The target was a virion structural protein from an unclassified Machinavirus, possibly just one domain of it.

Target sequence: MQYQGFVVAHDNQSEYPPVVLKRASALEYAAAIQSHTLIPVTLPIDNPFINRPEDPFFEPKLLRELGWDDREIYNRLTWHPSIPQQFMNTNFWVDVIQHAHGDNYTPSELFEQDRDSFMELPISTQVFFSLPQNIADVHAKHYDGVVFKGMAALRDSTVVISFRPPALRYGEEERLPL

Starting minibinder: SEREIVKDFVKKYVEILRKAKKSGLYSNYELFLMIEQFVVMVEKGLGLEVRDEDKKALLQVIKEN

Here is the predicted structure of the unmutated complex.
């Protein structure tokens, strides 16, 4: 499928930029991360791993379709080099799990003691596919992108991430005011 | 109430974001990703509403000095 949207450029430009389909949402996203550069783009995604334009999340159990065992899935979901380790294993994760499941479960304890509940937790699609290694490993299974809903801007938009950067066709860059 | 539960999570998470911002170790995009995972977990994991005012409070941390 062909998509038309916007890339918000920033200092640490990703090889795999999220493409925001609605301009208003792209502007909110640019303001949120203090970017001044908006780039229109057209791109194909023909075999998406996730095609959930109304959902910002997926469940860990989906990753089993890649042939990954549960330990590998756990390791990939509980670590992110750009998100503090204390966030992934901190009181926030514990507080959310405790509210949902009633006990003092850490993510590790939930995984070990109630695997089915762990495998149903909602994982941000954007966060998971912000890691190039995750993209490379899913691309190796012949998927070429993901389609999901953005959440953190004030206006929701479908967001797409292509696993094939050369397939992106960029238009004229727009400089946004301060 | 459910609203008070969300306000408590937001309050705690604002402090986590402030520490991350203050550390200087995270870009604005990385702080945005932390907010994204928080909203997803509360809304989809717990079935609780994160209001626009909460999202604004979280996003405002990125703009603080």
């Amino acid at each position: 499928m062909q998509y038309q949207g916007f890339v918000v450029a920033h200092d640490n430009q990703s090889e795999y930029p999220p493409v925001v389909l609605k301009r208003a949402s792209a502007l909110e996203y640019a303001a949120a991360i203090q970017s001044h550069t908006l780039i229109p783009v057209t791109l194909p995604i023909d075999n998406p791993f996730i095609n959930r334009p109304e959902d910002p999340f997926f469940e860990p159990k989906l990753l089993r379709e890649l042939g990954w065992d549960d330990r590998e899935i756990y390791n990939r979901l509980t670590w992110h080099p750009s998100i503090p380790q204390q966030f992934m294993n901190t009181n926030f994760w514990v507080d959310v799990i405790q509210h949902a499941h009633g006990d003092n479960y850490t993510p590790s304890e939930l995984f070990e003691q109630d695997r089915d509940s762990f495998m149903e937790l909602p994982i941000s699609t954007q966060v998971f596919f912000s890691l190039p290694q995750n993209i490379a490993d899913v691309h190796a299974k012949h998927y070429d992108g993901v389609v999901f809903k953005g959440m953190a801007a004030l206006r929701d938009s479908t967001v797409v991430i292509s696993f094939r950067p050369p397939a992106l066709r960029y238009g004229e860059e727009e400089r946004l005011p301060l | 109430s459910e609203r008070e539960i969300v306000k408590d999570f937001v309050k705690k998470y604002v402090e986590i974001l402030r520490k991350a911002k203050k550390s200087g170790l995270y870009s604005n995009y990385e702080l945005f990703l932390m907010i994204e995972q928080f909203v997803v977990m509360v809304e989809k994991g717990l079935g609780l509403e994160v209001r626009d005012e909460d999202k604004k409070a979280l996003l405002q941390v990125i703009k603080e000095n």

All structures and mutational effects here were predicted by computation and assessed at the interface, not measured.

## Mutant 1: Glu43 to Ile

Changing binder Glu43 to Ile was predicted to be strongly deleterious, so the starting design remained the template. This helix 2 glutamate had rested against target Met151, and with isoleucine the binder could not be placed reliably. The site may need a polar or flexible side chain.

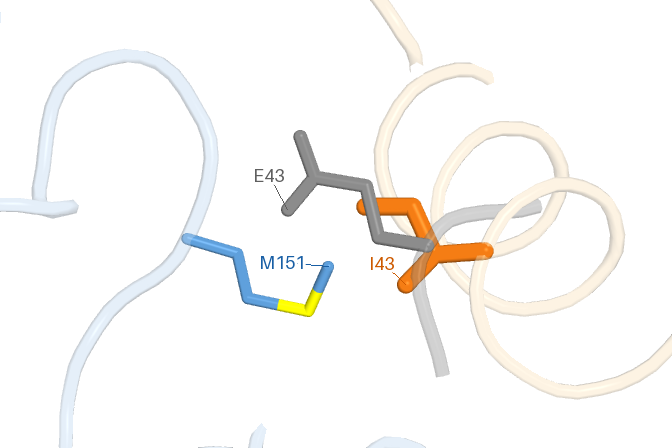
Glu43 to Ile beside target Met151, with the old side chain in gray, the new one in orange and the target in blue. Here and below, any dashes link polar atoms that lie close in one sampled model; the text goes by what most predictions agree on, which may be fewer bonds.

## Mutant 2: Glu43 to Leu

Glu43 to Leu also sent computed binding sharply down. Again there was no trustworthy binding geometry. Leucine suits helices better than isoleucine, so losing the charge or polarity seemed a likelier cause than branching.

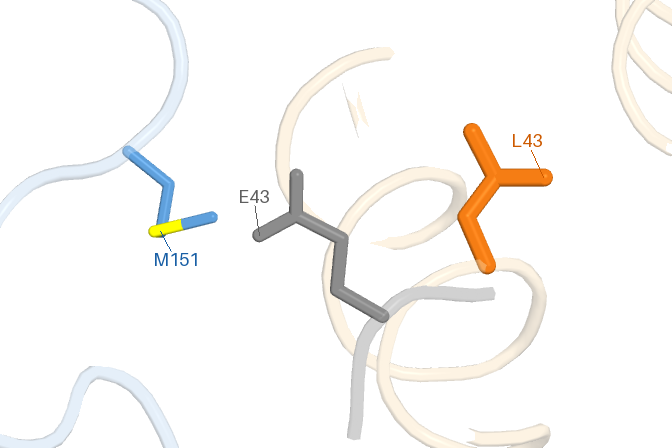
Glu43 to Leu, laid onto the template's pose, with target Met151.

## Mutant 3: Lys44 to Leu

The modelled interaction got weaker with Lys44 to Leu. From helix 2, the lysine had lain against target loop residues Pro56, Phe57 and Pro122. Leucine kept the latter two but lost Pro56, suggesting that reach mattered more than extra hydrophobicity.

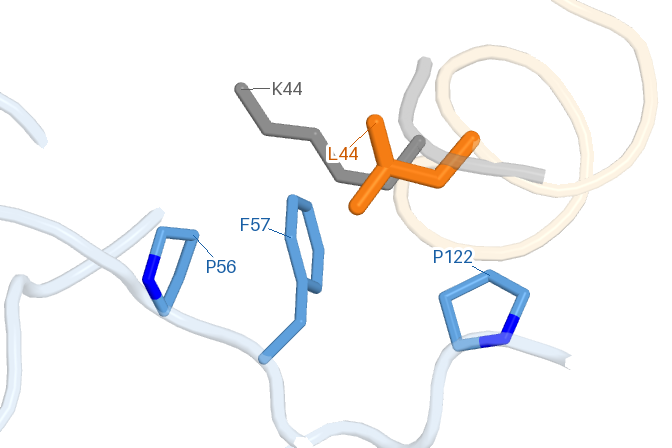
Lys44 to Leu with target Pro56, Phe57 and Pro122.

## Mutant 4: Lys63 to Arg

Lys63 to Arg was predicted to be strongly beneficial, and this mutant became the template. The helix 3 lysine had contacted target Gln34, whereas arginine only grazed target Ala31, Ala32 and Gln34.

Elsewhere, binder Phe32 gained target Ala32 and Met151, and binder Glu36 formed a hydrogen bond to the Met151 backbone. Binder Glu36, Val39 and Val40 lost contact with target Val127, Met151 and Pro122, respectively. With arginine touching so little, the benefit may have come from a reseating of helix 2.

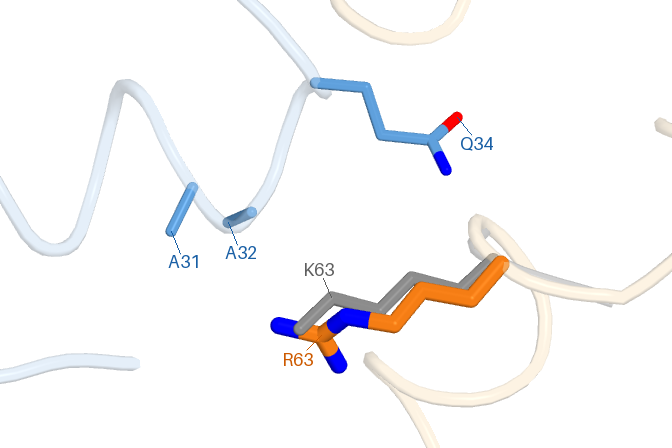
Lys63 to Arg with target Ala31, Ala32 and Gln34.

## Mutant 5: Lys44 to Glu

Lys44 to Glu was expected to hurt badly. Lysine had still been touching target Pro56, Phe57 and Pro122, but the mutant gave no dependable complex. Glutamate, like leucine, is shorter than lysine, and its carboxylate probably suited these nonpolar rings poorly.

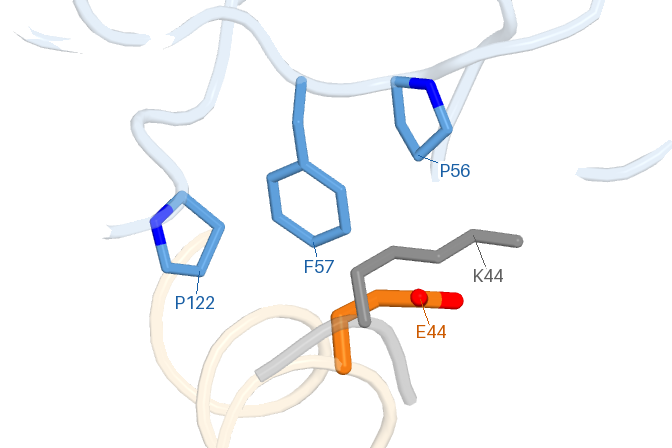
Lys44 to Glu with target Pro56, Phe57 and Pro122.

## Mutant 6: Leu59 to Phe

Computed binding went down with Leu59 to Phe in helix 3. Leucine had touched target Leu154, and the ring additionally reached target Ala32 and Ala153. However, binder Phe32 lost its own contact with Ala32, so the new ring may have competed for the same space.

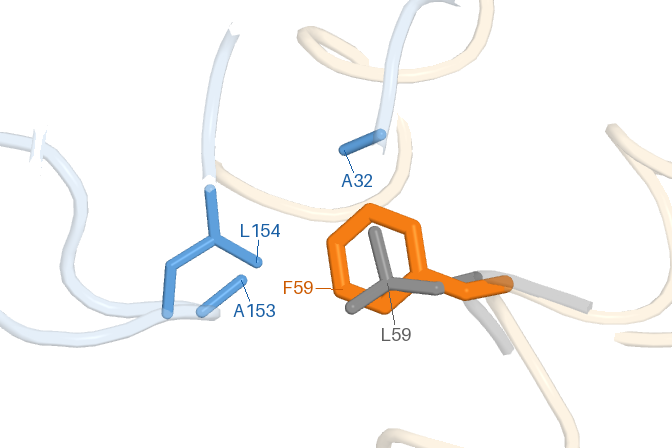
Leu59 to Phe with target Ala32, Ala153 and Leu154.

## Mutant 7: Ile62 to Asp

Ile62 to Asp made the modelled interaction much weaker. The helix 3 isoleucine had skimmed target Ala32 and Gln34, and aspartate brushed those plus target Ile33. Binder Asn28 lost its hydrogen bond to the Ile33 backbone, and new contacts with target Ile83 and Phe87 did not compensate. The carboxylate plausibly disturbed that polar pairing.

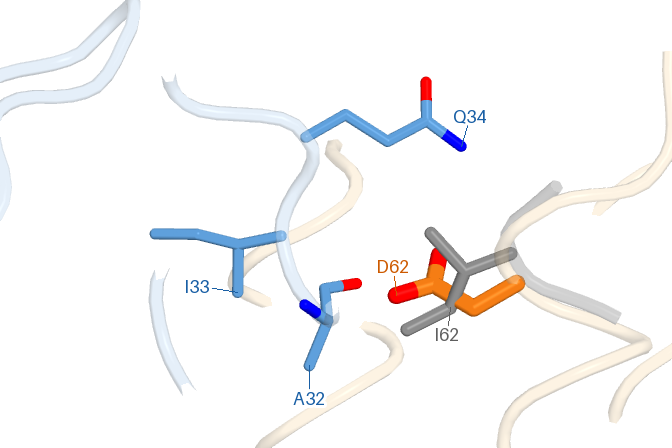
Ile62 to Asp with target Ala32, Ile33 and Gln34.

## Mutant 8: Val42 to Leu

Val42 to Leu was predicted to be highly deleterious. The helix 2 valine had met target Phe92, while leucine found no consistent partner. Binder Phe32 also lost target Met151, and binder Glu36 lost its packing against target Ala152 and its hydrogen bond to the Ala153 backbone. The added bulk may have shifted the helix.

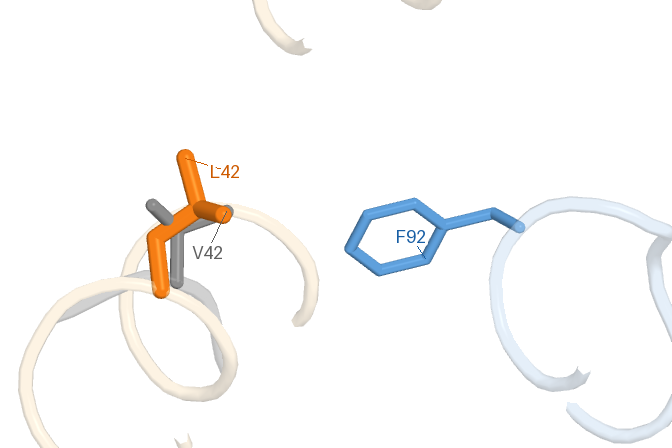
Val42 to Leu with target Phe92.

## Mutant 9: Phe32 to Tyr

Mutating binder Phe32 to Tyr lowered computed binding. This helix 2 ring had sat among target Tyr29, Ala32, Ile33, Met151 and Leu154. Tyrosine left Ala32 and hydrogen-bonded to the target backbone at Met151, Ala153 and Leu154, while binder Asp52 gained a salt bridge to target Arg155.

Meanwhile, binder Glu36 lost its hydrogen bonds to target Ala152 and Ala153. The hydroxyl apparently competed for a loop that the glutamate served better.

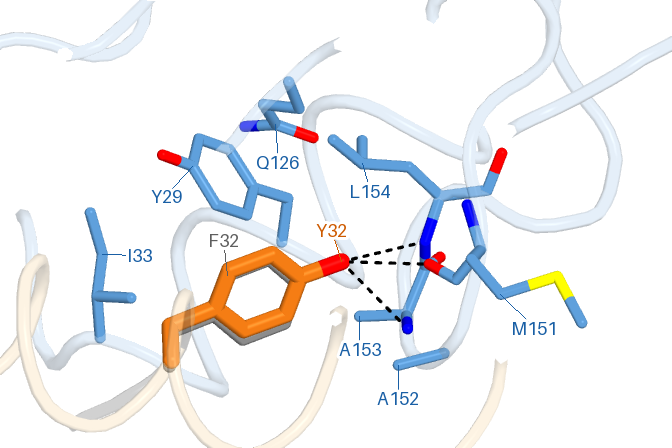
Phe32 to Tyr with target Tyr29, Ile33, Gln126 and Met151 through Leu154.

## Mutant 10: Ala57 to Glu

Ala57 to Glu was expected to hurt considerably. Neither residue at this helix 3 position touched the target consistently. Binder Glu36 lost its hydrogen bond to the backbone of target Met151, but the contacts did not explain how the mutation caused this.

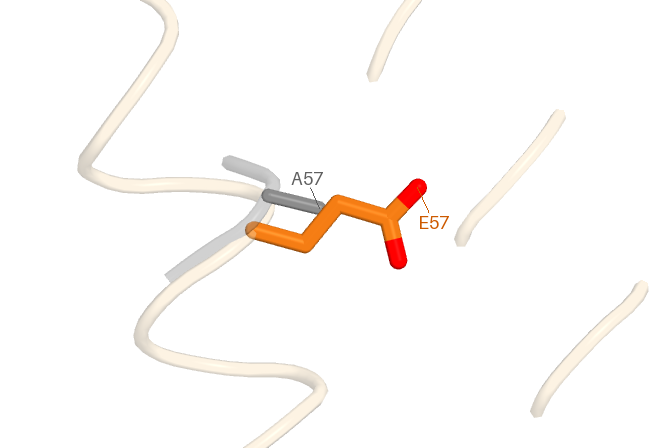
Ala57 to Glu, with no target residue near enough to draw.

## Mutant 11: Arg63 to Glu

With Arg63 to Glu, computed binding fell steeply. Both side chains only brushed target Ala31, Ala32 and Gln34. Among other rearrangements, binder Phe32 traded target Met151 for Ala152, and binder Glu36 lost its hydrogen bond to target Ala153. Taken with the lysine result, this suggested a preference for positive charge, particularly arginine's broad guanidinium group.

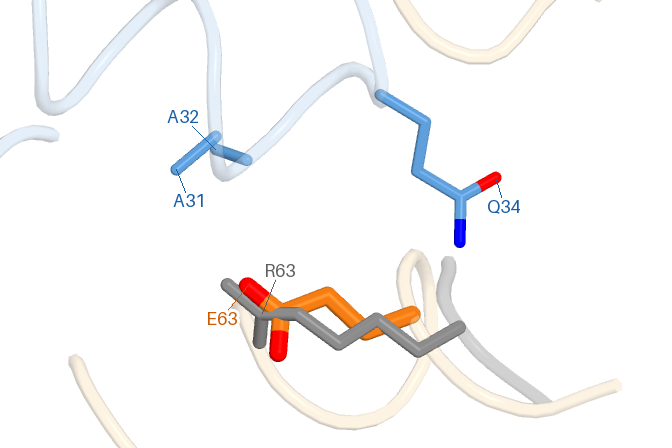
Arg63 to Glu with target Ala31, Ala32 and Gln34.

## Mutant 12: Ile35 to Leu

The modelled interaction became far weaker after Ile35 to Leu. The helix 2 isoleucine had only just reached target Ala153, whereas leucine settled against target Ala152. Binder Phe32 moved from target Ala32 and Met151 to Ala152 and Ala153, and binder Glu36 lost its hydrogen bond to Ala152. Since the two side chains are isomers, shape was the likely cause.

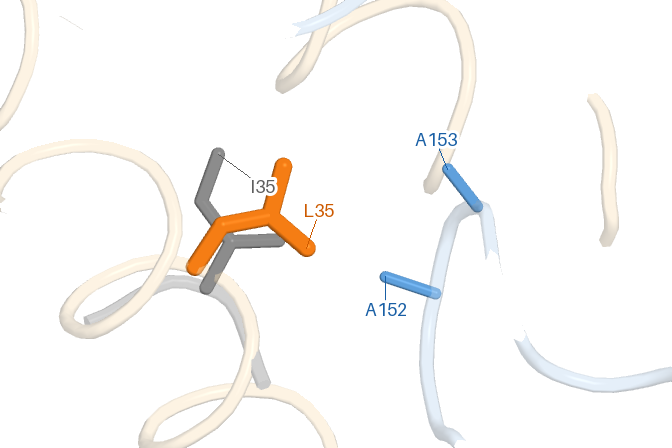
Ile35 to Leu with target Ala152 and Ala153.

## Mutant 13: Lys55 to Ala

Lys55 to Ala was predicted to be severely deleterious. From helix 3, lysine had hydrogen-bonded to the backbone of target Ala152 and leaned on Ala153. Alanine did neither and only grazed target Arg155. Binder Phe32 and Glu36 lost contacts with the same loop, so the lysine may have helped hold it in position.

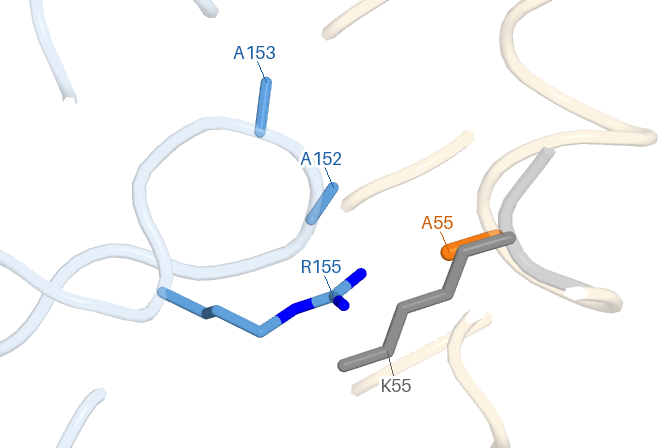
Lys55 to Ala with target Ala152, Ala153 and Arg155.

## Mutant 14: Glu36 to Asp

Shortening Glu36 to Asp drove computed binding far down. The helix 2 glutamate had hydrogen-bonded to the target backbone at Met151, Ala152 and Ala153. Aspartate still touched Met151 but bonded to target Ser124 instead, and binder Phe32 lost target Ala32 and Met151. The charge was unchanged, so the missing methylene probably put the loop backbone out of reach.

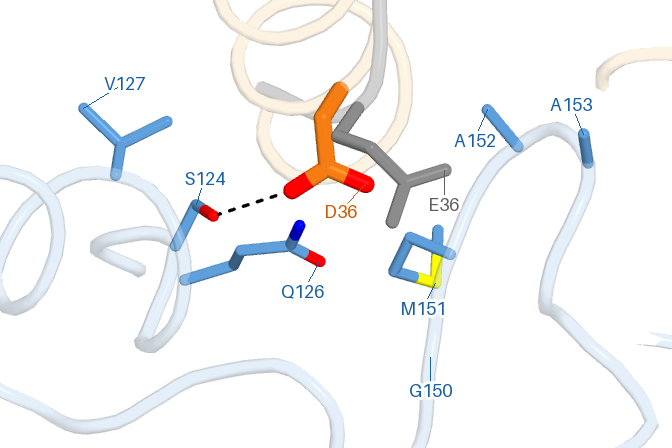
Glu36 to Asp with target Ser124, Gln126, Val127 and Gly150 through Ala153.

## Mutant 15: Tyr29 to Asn

Binder Tyr29 to Asn strengthened the modelled interaction, and the mutation joined Arg63 in the template. The helix 2 tyrosine had rested against target His10 and the target's own Tyr29. Asparagine kept the His10 contact and hydrogen-bonded to target Tyr29. A compact amide seemed to suit this partly polar spot better than another ring.

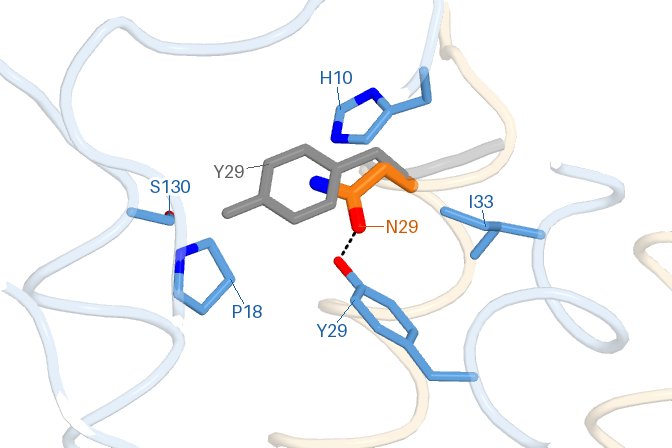
Binder Tyr29 to Asn with target His10, Pro18, Tyr29, Ile33 and Ser130.

## Mutant 16: Phe32 to His

On the updated template, Phe32 to His was expected to hurt greatly. Histidine exchanged target Ala32 and Met151 for Ala152 and Ala153, hydrogen-bonding to the Ala153 backbone. Binder Glu36 lost its hydrogen bonds to target Met151 and Ala152, and binder Asn29 lost its bond to target Tyr29. As with tyrosine, a polar ring appeared to disrupt its neighbours' pairings.

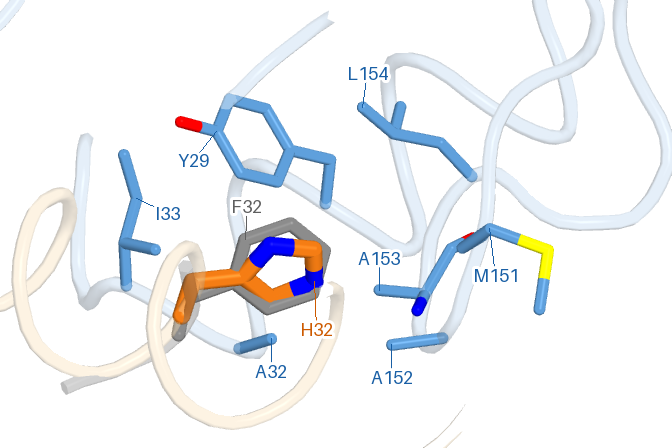
Phe32 to His with target Tyr29, Ala32, Ile33 and Met151 through Leu154.

## Mutant 17: Phe32 to Trp

Computed binding dropped sharply for Phe32 to Trp. Tryptophan kept target Tyr29 and Ile33 and reached Gln126, but gave up Ala32, Met151 and Leu154. The indole was probably too large to bridge the target's helix and loop as phenylalanine had.

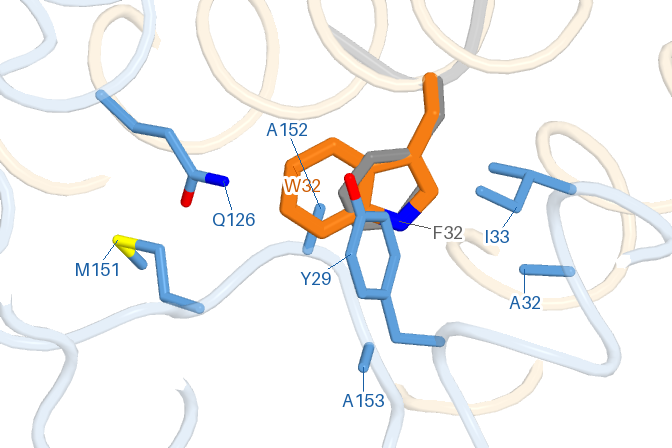
Phe32 to Trp with target Tyr29, Ala32, Ile33, Gln126 and Met151 through Ala153.

## What the predictions favored

The best design was mutant 15, carrying Lys63 to Arg and Tyr29 to Asn. Its predicted binding was far stronger than the starting design's, and its interface was modelled with confidence. In that complex, binder Arg63 hydrogen-bonded to the backbone of target Ala31.

Final sequence: SEREIVKDFVKKYVEILRKAKKSGLYSNNELFLMIEQFVVMVEKGLGLEVRDEDKKALLQVIREN

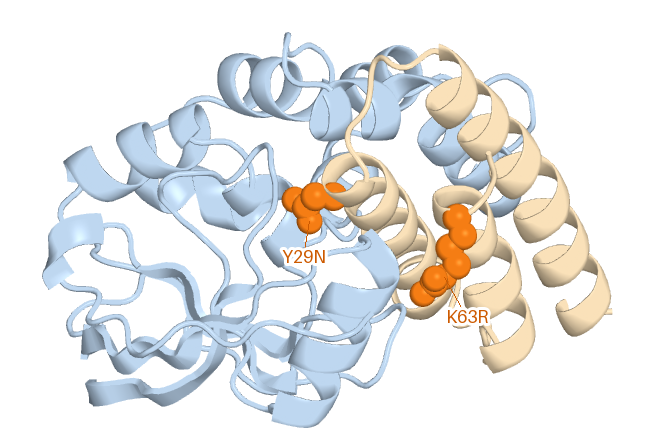
The final complex, with the target in pale blue, the binder in pale orange and the mutated side chains Asn29 and Arg63 as orange spheres.

The predictions favored a precise fit around the target loop from Met151 to Leu154. On the binder, that meant a plain phenyl ring at 32, glutamate's full reach at 36, a long hydrogen bond donor such as lysine at 55, and leucine over phenylalanine at 59. Nearby, they preferred a small amide at 29 and arginine at 63. They also favored keeping Ile35, Val42, Glu43, Lys44, Ala57 and Ile62.

The rest of the modelled interface included binder Tyr13, Phe38, Met41 and Leu46 along the target helix bearing Phe92 and Val96, plus hydrogen bonds from binder Asn28 and Gln37. These positions were not mutated, so their preferences remained untested.

The changes to avoid, by these predictions, were polar or larger rings at binder position 32, shorter side chains at 36, 44 and 55, branched hydrophobic residues at 43, and acids at 44, 57, 62 and 63. Added contacts did not improve computed binding when they came at the cost of the hydrogen bonds between binder Glu36 and the target backbone.